A binder at this site has to cover greasy side chains on a mostly helical surface while also accommodating the acidic and basic groups among them. The target is a cyclic nucleotide-binding domain-containing protein from an Alphaproteobacteria bacterium, and the binder is a helical minibinder of 92 residues. All structures and binding effects described here are computed predictions rather than measurements.

Target sequence: MRADDEWNFRDFEDGEVIFNVGDPGDEAYVIRTGSVDIVIEKDGNQDVVETLAQGDFLGEMALVDEEPRSASAIARGTVSCAVFSKEEIDRSLENSDLLTYALVKLLTKRLRKATAS

Starting binder: SPEEKARLAEQADRIADLLIRRKMKLLVKKKLKGFSPEERQRVFDDAMRAFDEFMAEQEAKGLPEDEEEAFDLLRNFLDSIFRYVDEVAAAQ

Modelled complex:
Amino acid sequence: MRADDEWNFRDFEDGEVIFNVGDPGDEAYVIRTGSVDIVIEKDGNQDVVETLAQGDFLGEMALVDEEPRSASAIARGTVSCAVFSKEEIDRSLENSDLLTYALVKLLTKRLRKATAS
Amino acid sequence: SPEEKARLAEQADRIADLLIRRKMKLLVKKKLKGFSPEERQRVFDDAMRAFDEFMAEQEAKGLPEDEEEAFDLLRNFLDSIFRYVDEVAAAQ
Repeated sequence: MRADDEWNFRDFEDGEVIFNVGDPGDEAYVIRTGSVDIVIEKDGNQDVVETLAQGDFLGEMALVDEEPRSASAIARGTVSCAVFSKEEIDRSLENSDLLTYALVKLLTKRLRKATAS
Repeated sequence: SPEEKARLAEQADRIADLLIRRKMKLLVKKKLKGFSPEERQRVFDDAMRAFDEFMAEQEAKGLPEDEEEAFDLLRNFLDSIFRYVDEVAAAQ
């Protein structure tokens, strides 16, 4: 038996669209390899507003806001992503402690403040 | 490296923030099943505004160094948010 459905990976070729603005946001991605351009339409032109790389989250805001994608995501070179559905994330959260995440958030802000001085 | 540590801390903060917001959204959805999507969204927004304000206050003050005090502070605040949501649910 393969365990591929437990490790949902998806590959994209250079220039392939991962999602378009206006698409439903029911998946999030973690970039494993490659780069992804975040593109918006501005004044009739496509502008790259951010380039994401290995380790970055892609498409996560739609999971929180439950709104359509606010931008397009386009592969720059060959890209591999781990893909997480809203359902999988929600299942993981059922067994987690909100206090733990709040503590992590406070500690990371404290660390950034200390390193900035 | 200091740059690498700062980047990892920023990534951890973004992940924690995402998980907090999603878990709160699910909690509101579960506790307020009989409410409209618009009413659930309003309650979620209010809860997250309160959470964001609390976190900003604690960032300015610094987290208590005593672990038990820090846990109690966070737990008491989160309990107040859960109570707010429960009170809204009971008012239906």

Each variant is compared with the template, the best design up to that point. Edits always refer to binder residues.

Problem: What does A60E, in helix 2, do to binding?

Solution: It is expected to make little difference. Neither alanine nor glutamate keeps a steady contact with the target, so the new charge has no lasting partner. The starting design remains the template.

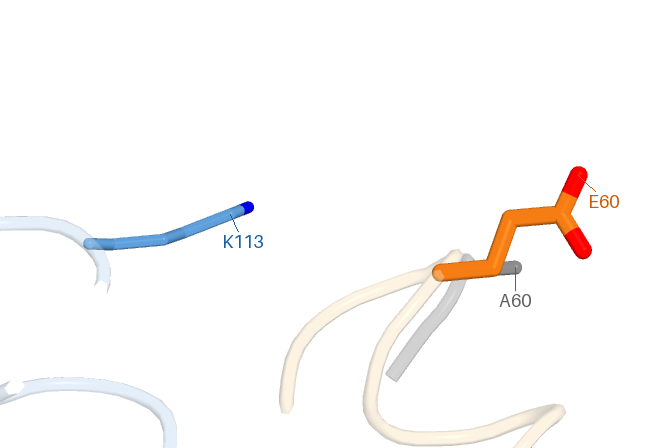
A60E near target K113, with the old side chain gray, the new one orange and target residues blue. Here and below, any dashes link polar atoms that lie close in one sampled model; a bond that most other predictions lack is treated as absent in the text.

Problem: How does A16M+L26I, both in helix 1, compare?

Solution: Predicted binding stays about level, and the pair is set aside. Methionine keeps alanine's contacts with target V104 and K105 and adds Y101, while isoleucine only grazes target D90 and L93, where leucine rested. A gain and a loss may cancel, or both edits may be neutral.

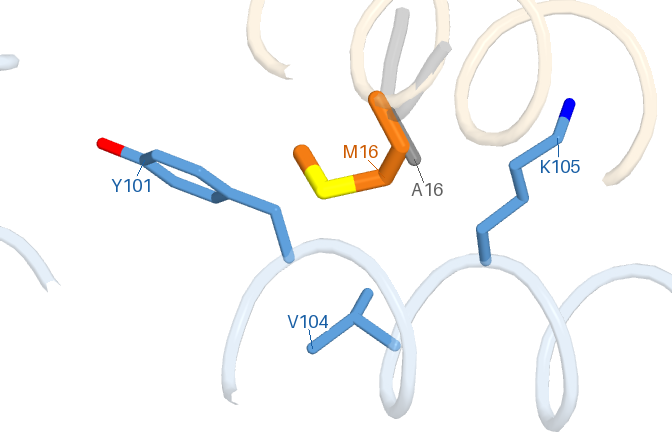
A16M with target Y101, V104 and K105.

Problem: What follows from L18F in helix 1?

Solution: This edit is expected to help greatly, and it enters the template. Leucine lies against target F57, E60 and V64; phenylalanine keeps these and also reaches L63 and I89. The ring probably fills this largely hydrophobic patch more completely. Nearby, binder Q11 gains hydrogen bonds to target D56 and the Q54 backbone, and binder R14 pairs with target E50.

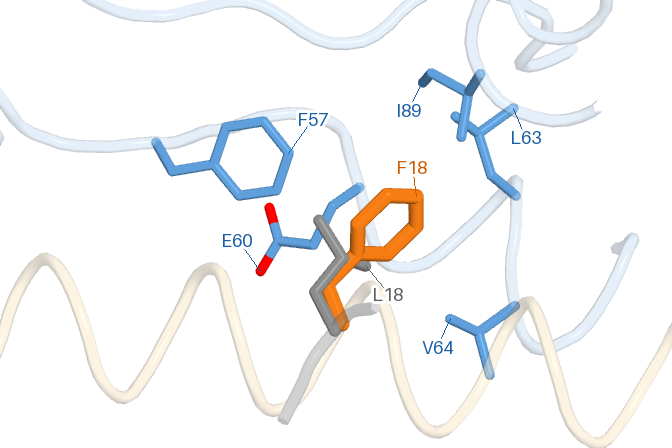
L18F with target F57, E60, L63, V64 and I89.

Problem: What is the effect of K5Y+L26A in helix 1?

Solution: The pair is expected to hurt badly and is dropped. Lysine lies against target T115, whereas tyrosine merely brushes L111 and T115. Alanine is too short to keep leucine's contacts with target D90 and L93. Either loss of packing could be responsible.

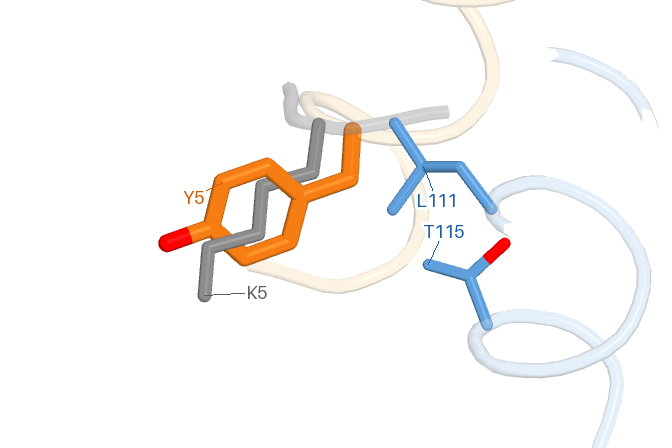
K5Y with target L111 and T115.

Problem: Does R40Q, in helix 2, matter?

Solution: No real change in binding is expected, so the template stands. Neither side chain engages the target steadily, which may be why the charge is dispensable.

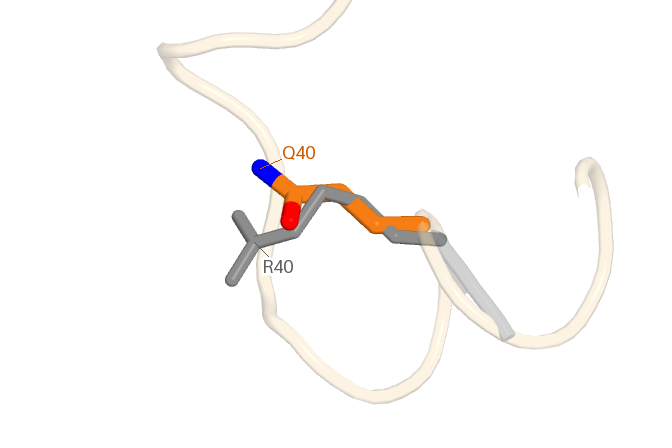
R40Q, with no target residue close enough to draw.

Problem: What happens with F18Y?

Solution: It is expected to hurt severely and is not kept. Tyrosine touches the same target residues as phenylalanine, so the likely cost is a hydroxyl that must shed water among hydrophobic side chains. Binder R14 also loses its salt bridge to target E60, although binder K25 gains one to target D65.

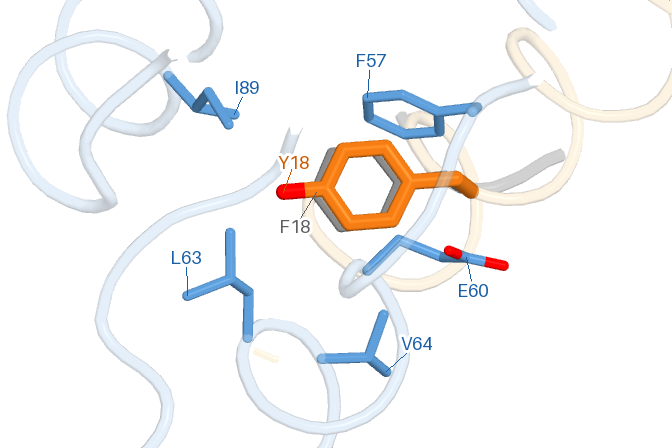
F18Y with target F57, E60, L63, V64 and I89.

Problem: How does L26F fare?

Solution: The swap is expected to hurt a great deal, and leucine stays. Phenylalanine leaves target D90 and L93 and leans on E94 instead, suggesting that the ring fits poorly where leucine sat. Salt bridges from binder R14 to target E50 and binder K29 to target E66 also disappear.

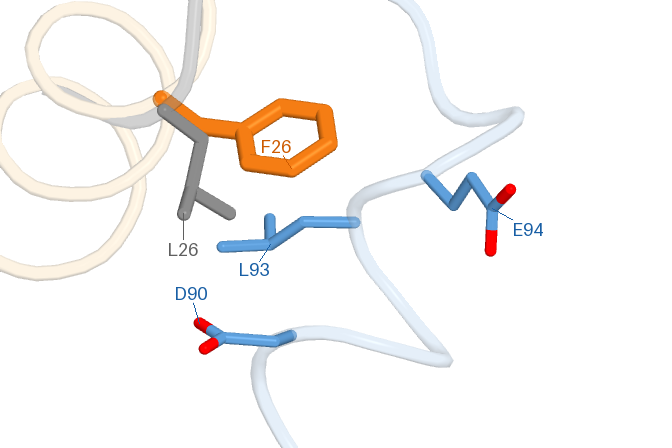
L26F with target D90, L93 and E94.

Problem: What does F18N do?

Solution: Asparagine is expected to hurt heavily and is discarded. The complex cannot be modelled with confidence, so its contacts are unknown. A small polar amide is plausibly a poor substitute for a ring against target F57, L63, V64 and I89.

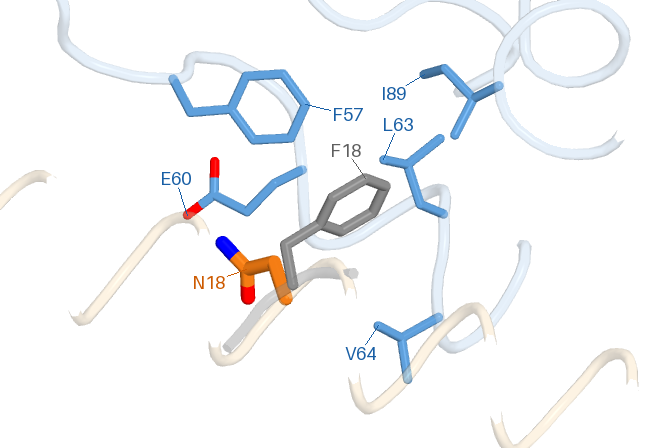
F18N with target F57, E60, L63, V64 and I89.

Problem: What comes of I20M in helix 1?

Solution: It is expected to help, and the variant becomes the template. Methionine retains isoleucine's contacts with target L98 and Y101 but trades K105 for A102. An unbranched side chain may settle more easily onto this nonpolar surface. Binder M24 now meets target L98 too, and binder K25 pairs with target D65.

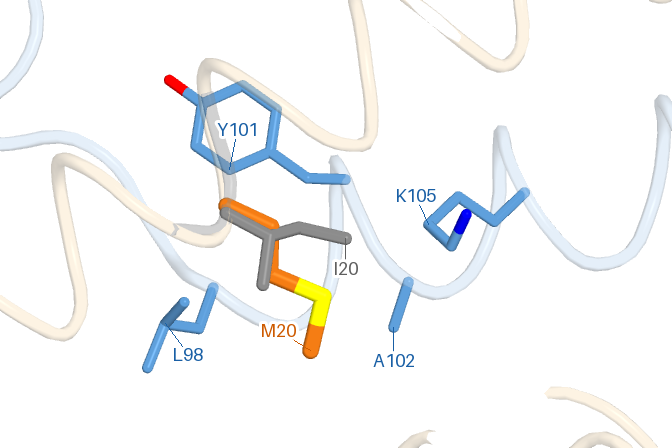
I20M with target L98, Y101, A102 and K105.

Problem: How does S1G+K29R, at the N-terminus and in helix 1, perform?

Solution: Together the edits are expected to hurt badly, and neither is kept. Position 1 has no steady target contact before or after. Arginine forms a salt bridge to target E66 that lysine lacks in this template, but the binder's Q11 loses the target's Q54 backbone, its R14 loses E50 and its M24 loses L98. This variant cannot apportion the blame.

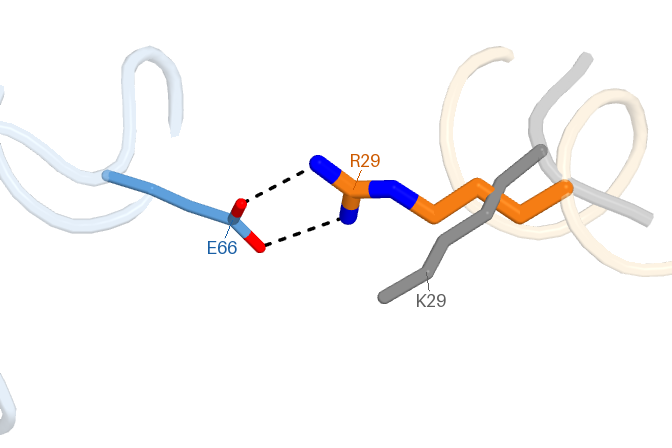
K29R with target E66.

Problem: What does K29R do alone?

Solution: It too is expected to hurt badly, so S1G is not needed for the decline. Arginine again pairs with target E66, while binder A9 loses target T108 and binder Q11 loses target Q54 and G55. Other salt bridges form, and the contacts offer no clear explanation. The template is unchanged.

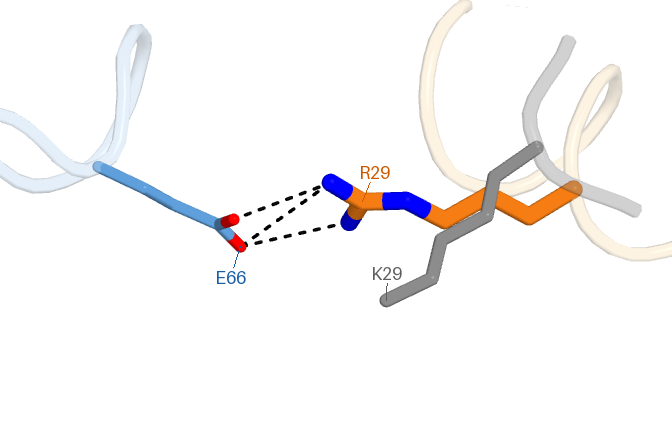
K29R with target E66.

Problem: What is the result of M20F+F71K, in helices 1 and 3?

Solution: The pair is expected to help, and both edits join the template. Phenylalanine at 20 covers target L98, Y101 and A102 as methionine did, perhaps with a broader nonpolar face. At 71, phenylalanine's contact with target L99 gives way to lysine against L103, presumably through its carbon chain. Binder D13 also gains a salt bridge to target R112. Neither edit can be credited separately.

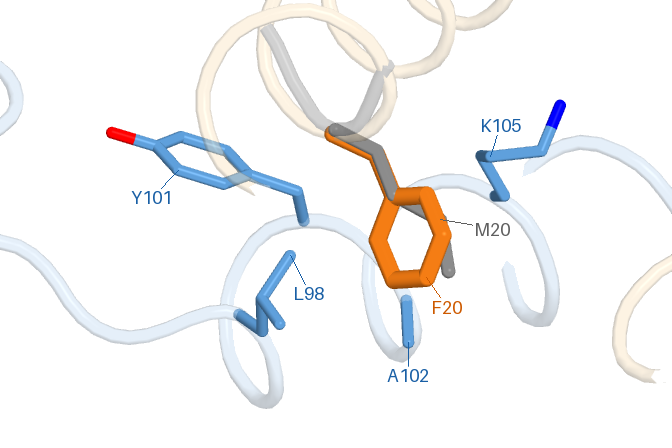
M20F with target L98, Y101, A102 and K105.

Problem: What about L78K in helix 3?

Solution: This is expected to hurt, and leucine is retained. Lysine keeps target L99 and forms a salt bridge to D97, but gives up L98, as does binder M24. An exposed ion pair apparently does not repay the lost hydrophobic cover.

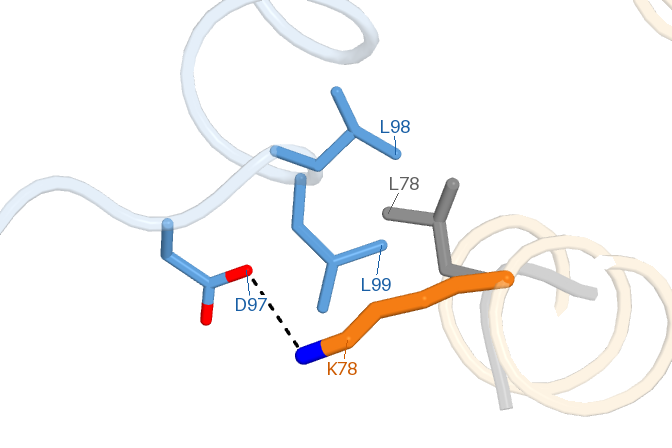
L78K with target D97, L98 and L99.

Problem: How does A70P+F82A, both in helix 3, turn out?

Solution: The combination is expected to hurt and is left behind. At 70, a glancing contact with target L103 shifts to equally light ones with L106 and R110. At 82, alanine loses the ring's contact with target L98. That loss could be the cause, but so could proline disturbing the helix.

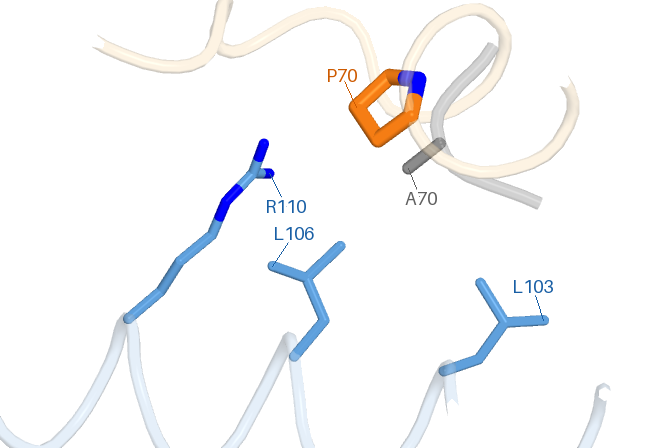
A70P with target L103, L106 and R110.

Problem: What does K29R do in the template carrying F20 and K71?

Solution: Here it is expected to be roughly neutral, and it is not adopted. Lysine only skims target E66, whereas arginine forms a salt bridge. The effect seems to depend on the surrounding design, but this bridge brings no predicted benefit in either template.

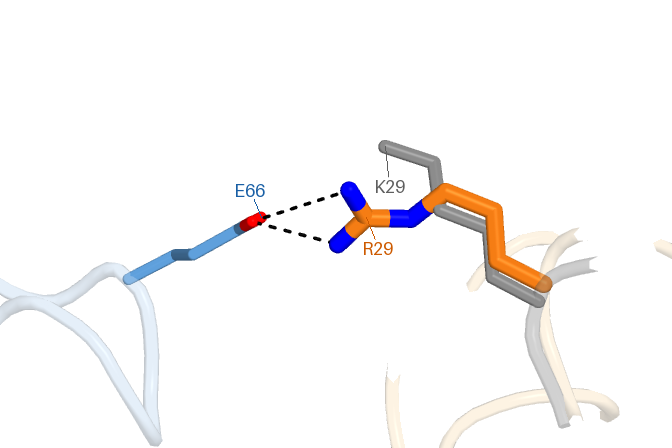
K29R with target E66.

Problem: What is the effect of A16L?

Solution: It is expected to hurt sharply, so alanine stays. Leucine adds target K105 to alanine's contact with V104, while binder D13 stops packing against target R112. Size alone is an unlikely explanation, since methionine was tolerated alongside L26I; leucine's branched shape may be harder to fit.

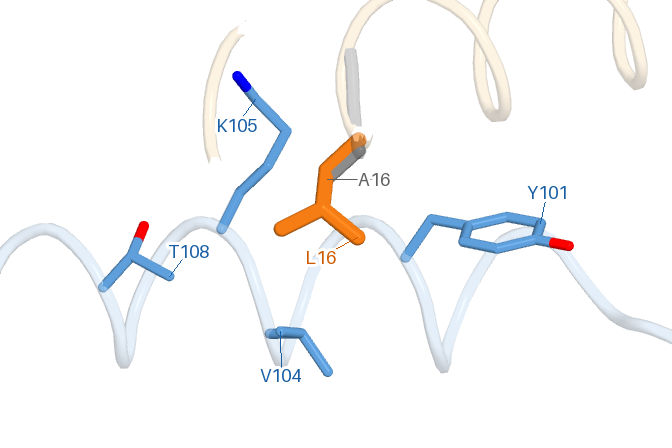
A16L with target Y101, V104, K105 and T108.

Problem: How does F18V compare?

Solution: Valine is expected to hurt and is not carried forward. It touches target F57 and E60 but falls short of L63, V64 and I89. As with leucine, a smaller hydrophobic side chain seems to leave the patch underfilled.

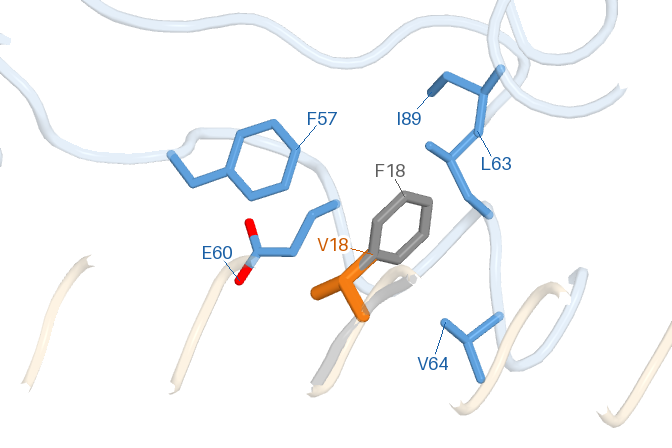
F18V with target F57, E60, L63, V64 and I89.

The best design differs from the start by L18F+I20F+F71K. It is predicted to bind far better, with a confidently modelled interface.

Final binder: SPEEKARLAEQADRIADFLFRRKMKLLVKKKLKGFSPEERQRVFDDAMRAFDEFMAEQEAKGLPEDEEEAKDLLRNFLDSIFRYVDEVAAAQ

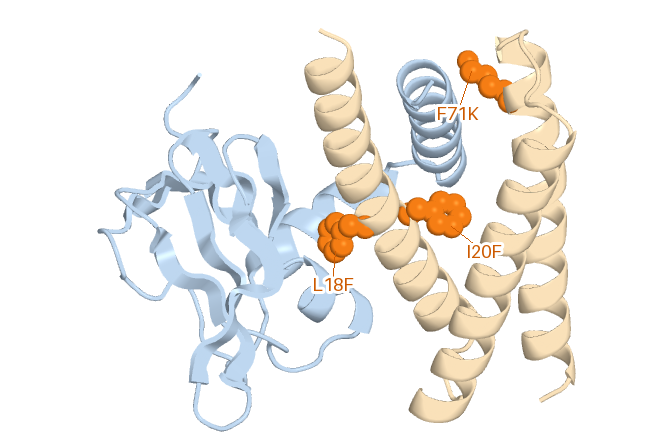
The final complex, with the target pale blue, the binder pale orange and side chains that differ from the start as orange spheres.

The predictions favor a binder whose first helix sets phenylalanine at 18 against target F57, L63, V64 and I89, and a large nonpolar side chain at 20 against target L98, Y101 and A102. They support keeping alanine at 16, leucine at 26 and leucine at 78. Binder L74 and F82 extend the hydrophobic cover along the same target helix as L78, though neither is tested alone.

Complementary charges border this core in the model: binder R7, R14, R22 and K25 face target acids, while binder D13, D17 and E59 face target bases. Adding a salt bridge at 29 or 78, however, brings no predicted gain, and the edits at 40 and 60 change little. The predictions argue against smaller or more polar side chains at 18, even tyrosine, and against leucine at 16, phenylalanine at 26 and lysine at 78.